# Mutating a minibinder against a carboxypeptidase regulatory-like domain

The surface this binder covered was built mostly from beta strands, with small hydrophobic side chains set among polar and charged ones and a proline-bearing loop alongside. It belongs to a carboxypeptidase regulatory-like domain-containing protein from Planctomycetaceae.

Target sequence: MRASKLFILLLLPLTGCHSGEAGPETFTVTGEVSFSGKPVETGQIVFIPASVGTQRYAAVIENGQYTCECTPGAKQVEITAYRFDESKQEPDPAEPGKTVPARVQYIPEQFNRKTTLTAEVSSGGENHFDYRLESQ

Starting minibinder, 93 residues long: EKIKVKFKSSNGESVSATLELDGDKIKLDIEIGDEKIEIDGKKVKNYYRIVKQKLSKDWQPVDIEDDEDSDQILVFLYNRKTKKSLLIQFKLN

All structures and outcomes here were computed rather than measured, so every effect on binding is a prediction.

At the start, the binder's Phe76, Tyr78 and Leu87 covered a patch formed by target Val46, Ala58 and Val60. Charged binder residues paired with target Glu62, Glu90, Arg103 and Arg113. Each round mutated the running best and was ranked against it.

## Round 1: Glu65 to Lys

Changing binder Glu65 to Lys ranked better and gave a new running best. The glutamate, on strand 6, had hydrogen-bonded to target Tyr82. Lysine kept that bond, lay against the ring and added hydrogen bonds to target Gln44 and Thr80. Its long, amine-tipped chain probably suited this polar cluster. Binder Ser10 also gained packing against target Thr26.

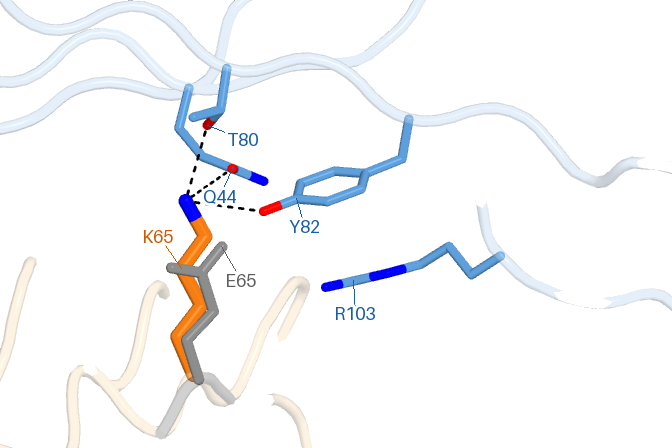
Glu65 to Lys, with the old side chain gray, the new one orange, and target Gln44, Thr80, Tyr82 and Arg103 blue. The close-ups each come from a single predicted structure, whose polar contacts are dashed; only those that persist from model to model count as bonds in the text.

## Round 2: Lys45 to Gly and Asp63 to Glu

Together, Lys45 to Gly and Asp63 to Glu ranked far worse. The binder's loop residue Lys45 had formed a salt bridge with target Glu90, and Asp63, on strand 6, another with target Arg103. The variant could not be placed reliably on the target, and this round alone could not apportion blame.

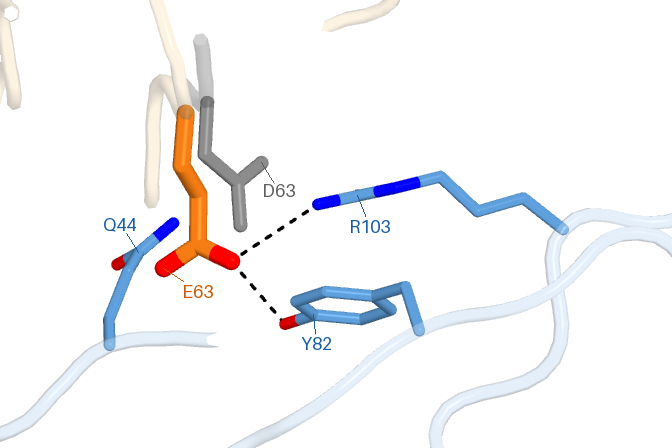
Asp63 to Glu beside target Gln44, Tyr82 and Arg103.

## Round 3: Arg49 to Met

The design ranked worse after mutating Arg49 to Met. From strand 5, arginine had paired with target Glu90, touched Pro93 and hydrogen-bonded to the Pro101 backbone. Methionine rested against target Pro93 and Val100 in a shifted complex. Hydrophobic contact apparently could not replace the charged group's bonds.

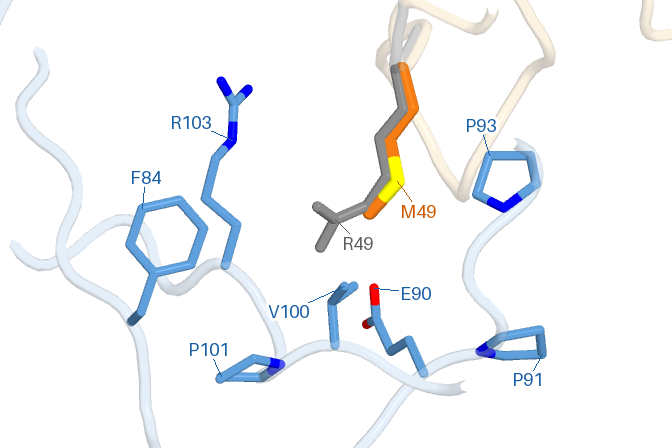
Arg49 to Met among target residues including Glu90, Pro93, Val100 and Pro101.

## Round 4: Val51 to Met

Val51 to Met, also on strand 5, ranked far worse. Valine had sat against target Pro93, which methionine only grazed. The binder moved, picking up contacts near the target's N-terminus but losing its Ser10 packing and Lys45 salt bridge. The longer side chain may not have fitted beside the target loop.

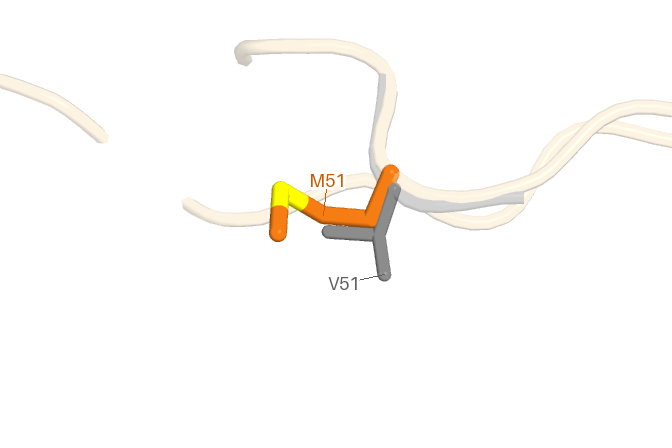
Val51 to Met, with the old binder overlaid on the new pose and no target residue near enough to draw.

## Round 5: Lys83 to Thr

Mutating Lys83 to Thr produced a design that ranked far worse. The strand 8 lysine had made a salt bridge with target Glu62, and no dependable binding arrangement emerged without it. Short, neutral threonine presumably lacked both the reach and the charge.

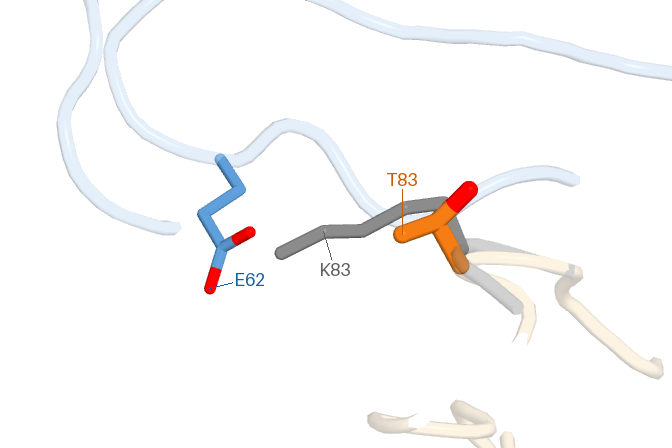
Lys83 to Thr near target Glu62, with the variant overlaid on the earlier pose.

## Round 6: Phe76 to Tyr

Phe76 to Tyr ranked far worse, though it added only a hydroxyl. The strand 7 ring still met target Gln44 and Val46 but lost Ala58, and the displaced binder gave up its Ser10 packing and Lys45 salt bridge. A polar tip was probably hard to accommodate on this largely hydrophobic patch.

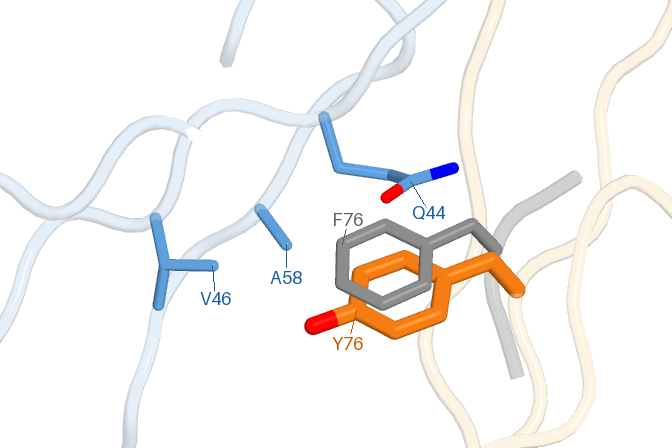
Phe76 to Tyr with target Gln44, Val46 and Ala58.

## Round 7: Lys65 to Asn

With Lys65 changed to Asn, the binder ranked far worse. Lysine's hydrogen bonds to target Gln44, Thr80 and Tyr82 gave way to a faint contact with Tyr82, and the binder shifted. Asparagine can donate hydrogen bonds too, but was likely too short to do so here.

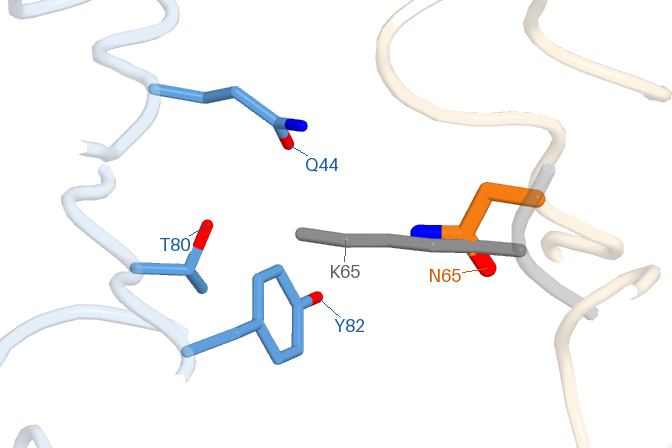
Lys65 to Asn beside target Gln44, Thr80 and Tyr82.

## Round 8: Val51 to Ser and Ser85 to Asn

The pairing of Val51 to Ser with Ser85 to Asn ranked far worse. On strand 8, Ser85 had nestled against target Ala59 and hydrogen-bonded to the Val60 backbone, whereas asparagine merely leaned on Val60. In the repositioned binder, Ser51 just brushed target Pro93 and Ala94. Either mutation could have been responsible.

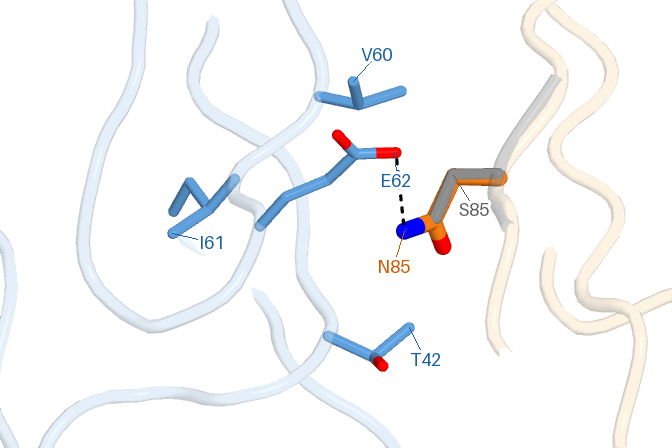
Ser85 to Asn near target Thr42, Val60, Ile61 and Glu62, with the old binder overlaid on the new pose.

## Round 9: Lys65 to Trp and Arg80 to Asn

Combining Lys65 to Trp with Arg80 to Asn ranked worse. Tryptophan lost lysine's hydrogen bonds and hardly met target Gln44, while the binder's loop position 80 lost its salt bridge to target Glu62. The binder slid, breaking its Tyr78 hydrogen bond to that glutamate as well. Both mutations plausibly contributed.

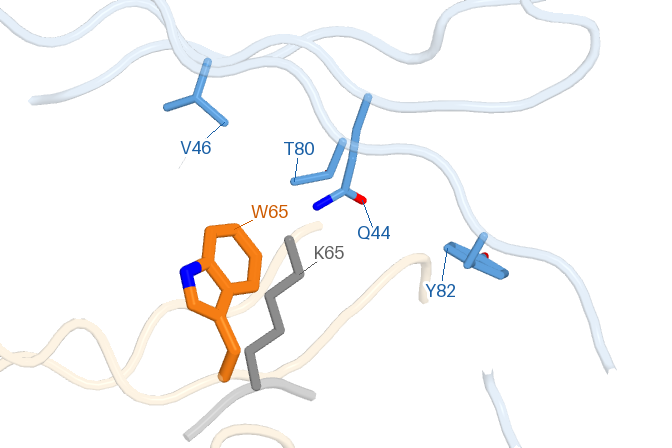
Lys65 to Trp with target Gln44, Val46, Thr80 and Tyr82.

## Round 10: Val51 to Ser

On its own, Val51 to Ser ranked better and joined Lys65 in the running best. Serine touched target Pro93 just as valine had, so the contacts did not explain the gain. The result did point to Asn85 as the problem in round 8.

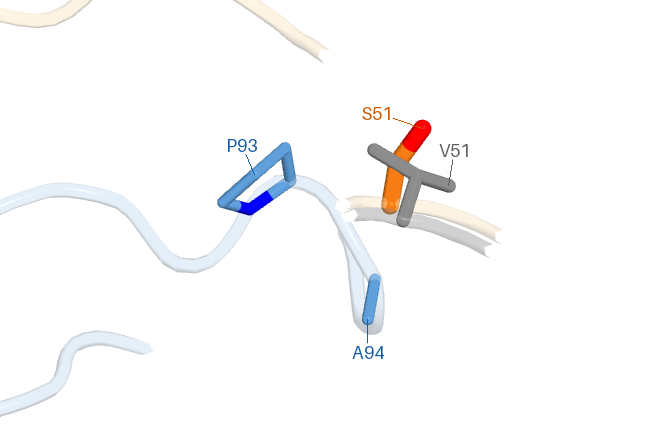
Val51 to Ser beside target Pro93 and Ala94.

## Round 11: Ser10 to Pro and Tyr47 to Trp

A design carrying Ser10 to Pro and Tyr47 to Trp ranked better, and both were carried forward. Proline kept serine's packing against target Thr26 and Glu69 and added Tyr57, perhaps also stiffening its own loop. On strand 5, tryptophan stayed against target Arg103 but lacked tyrosine's hydrogen bond to Glu90. This round did not separate their effects.

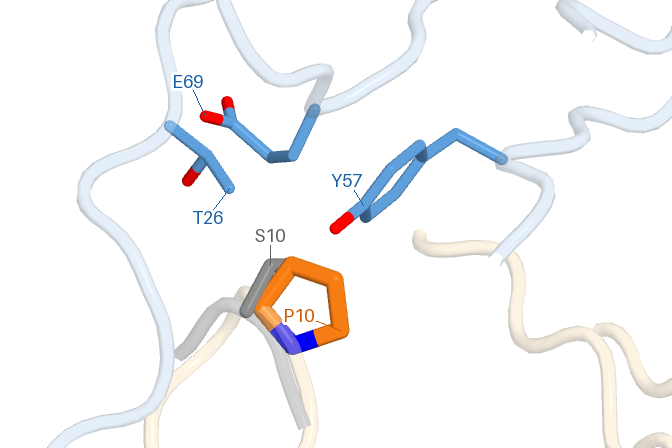
Ser10 to Pro with target Thr26, Tyr57 and Glu69.

## Round 12: Asp63 to Val

Asp63 to Val ranked far worse. Aspartate had touched target Gln44, hydrogen-bonded to Tyr82 and formed a salt bridge with Arg103. Valine's side chain can make neither polar interaction, which may be why the binder's placement became uncertain.

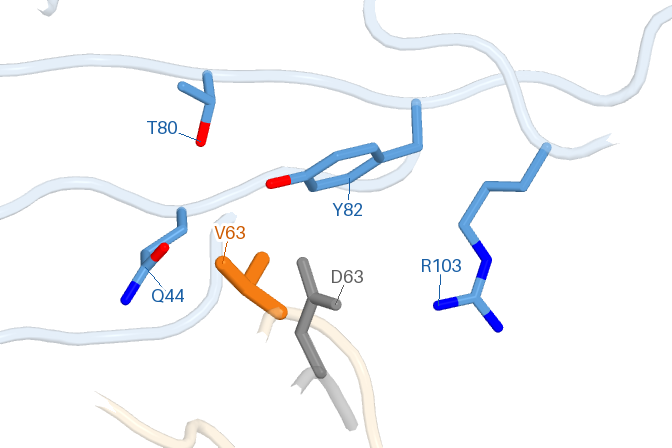
Asp63 to Val among target Gln44, Thr80, Tyr82 and Arg103.

## Round 13: Trp47 to Tyr

Reverting Trp47 to Tyr ranked about the same, so the running best kept tryptophan. Either ring lay against target Arg103. Tyrosine restored the hydrogen bond to target Glu90, which binder Val44 and Lys45 also engaged, without net benefit. Pro10 therefore looked like the source of the gain in round 11.

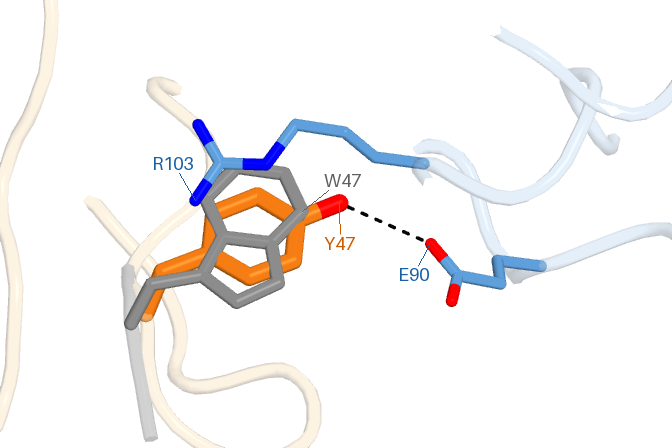
Trp47 to Tyr beside target Glu90 and Arg103.

## Round 14: Trp47 to Tyr and Lys83 to Tyr

When Trp47 to Tyr came with Lys83 to Tyr, the design ranked far worse. Binder Tyr47 again met target Glu90 and Arg103, but Tyr83 found no lasting partner. Since the reversion alone had been neutral, the likely cause was losing lysine's salt bridge to target Glu62.

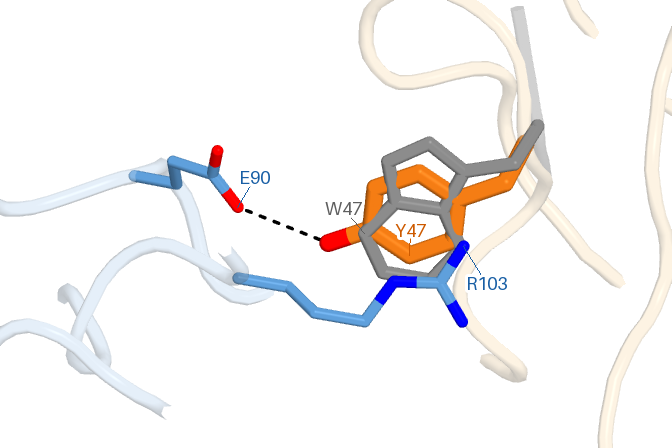
Trp47 to Tyr in the double mutant, with target Glu90 and Arg103.

## Round 15: Ser85 to Asn

As a single mutation, Ser85 to Asn ranked far worse. Serine had fitted against target Ala59 and bonded to the Val60 backbone, while the variant yielded no trustworthy complex. Together with round 8, this suggested little room for a larger side chain so near the target's strand.

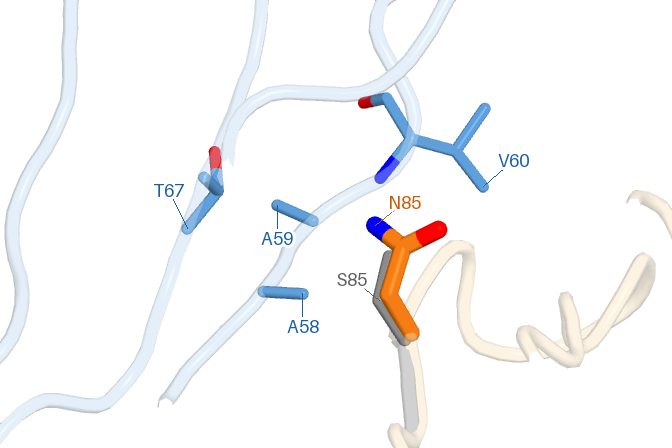
Ser85 to Asn near target Ala58, Ala59, Val60 and Thr67, with the variant overlaid on the earlier pose.

## Round 16: Asp63 to Glu

Asp63 to Glu alone ranked far worse, leaving the binder's position unresolved. The charge was unchanged, so aspartate's contacts with target Gln44, Tyr82 and Arg103 probably depended on its exact length. This mutation could account for round 2, leaving the effect of Lys45 to Gly unknown.

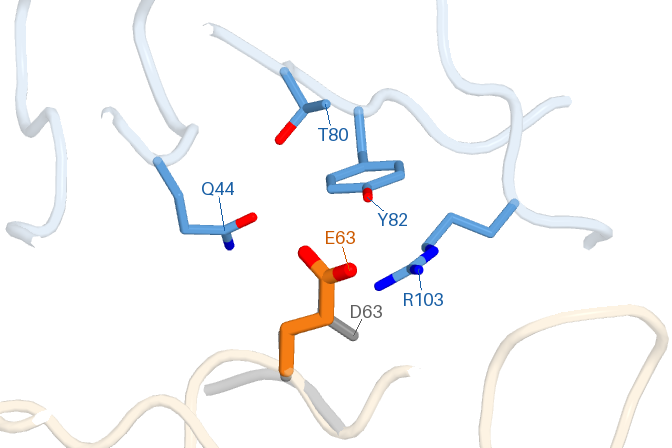
Asp63 to Glu near target Gln44, Thr80, Tyr82 and Arg103, with the variant overlaid on the earlier pose.

## The final design

The overall best came from round 11 and ranked far better than the start, with a confidently predicted interface. It carried Ser10 to Pro, Tyr47 to Trp, Val51 to Ser and Glu65 to Lys.

Final sequence: EKIKVKFKSPNGESVSATLELDGDKIKLDIEIGDEKIEIDGKKVKNWYRISKQKLSKDWQPVDIKDDEDSDQILVFLYNRKTKKSLLIQFKLN

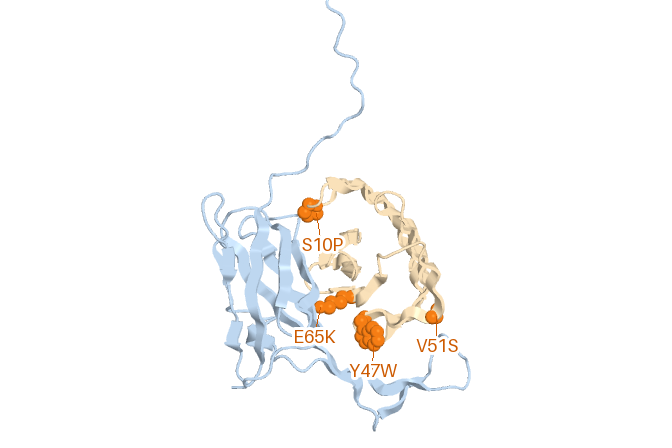
The final complex, with the target pale blue, the binder pale orange and the mutated side chains as orange spheres.

## What this target wants from a binder

The predictions favored charged side chains of particular lengths. On the binder, that meant Asp63 facing target Tyr82 and Arg103, Lys65 reaching target Gln44, Thr80 and Tyr82, Arg49 paired with target Glu90, and Lys83 paired with target Glu62. Binder Tyr78 and Arg80 also engaged that last glutamate, though neither was tested alone.

For packing, the models preferred binder Phe76 over target Val46 and Ala58, small serines at binder positions 51 and 85, and probably proline at 10. Position 47 accepted either tyrosine or tryptophan against target Arg103.

The changes to avoid, by these predictions, were removing the positive charge at binder positions 49, 65 or 83, lengthening or neutralizing Asp63, adding a hydroxyl to Phe76, and putting larger side chains at 51 or 85.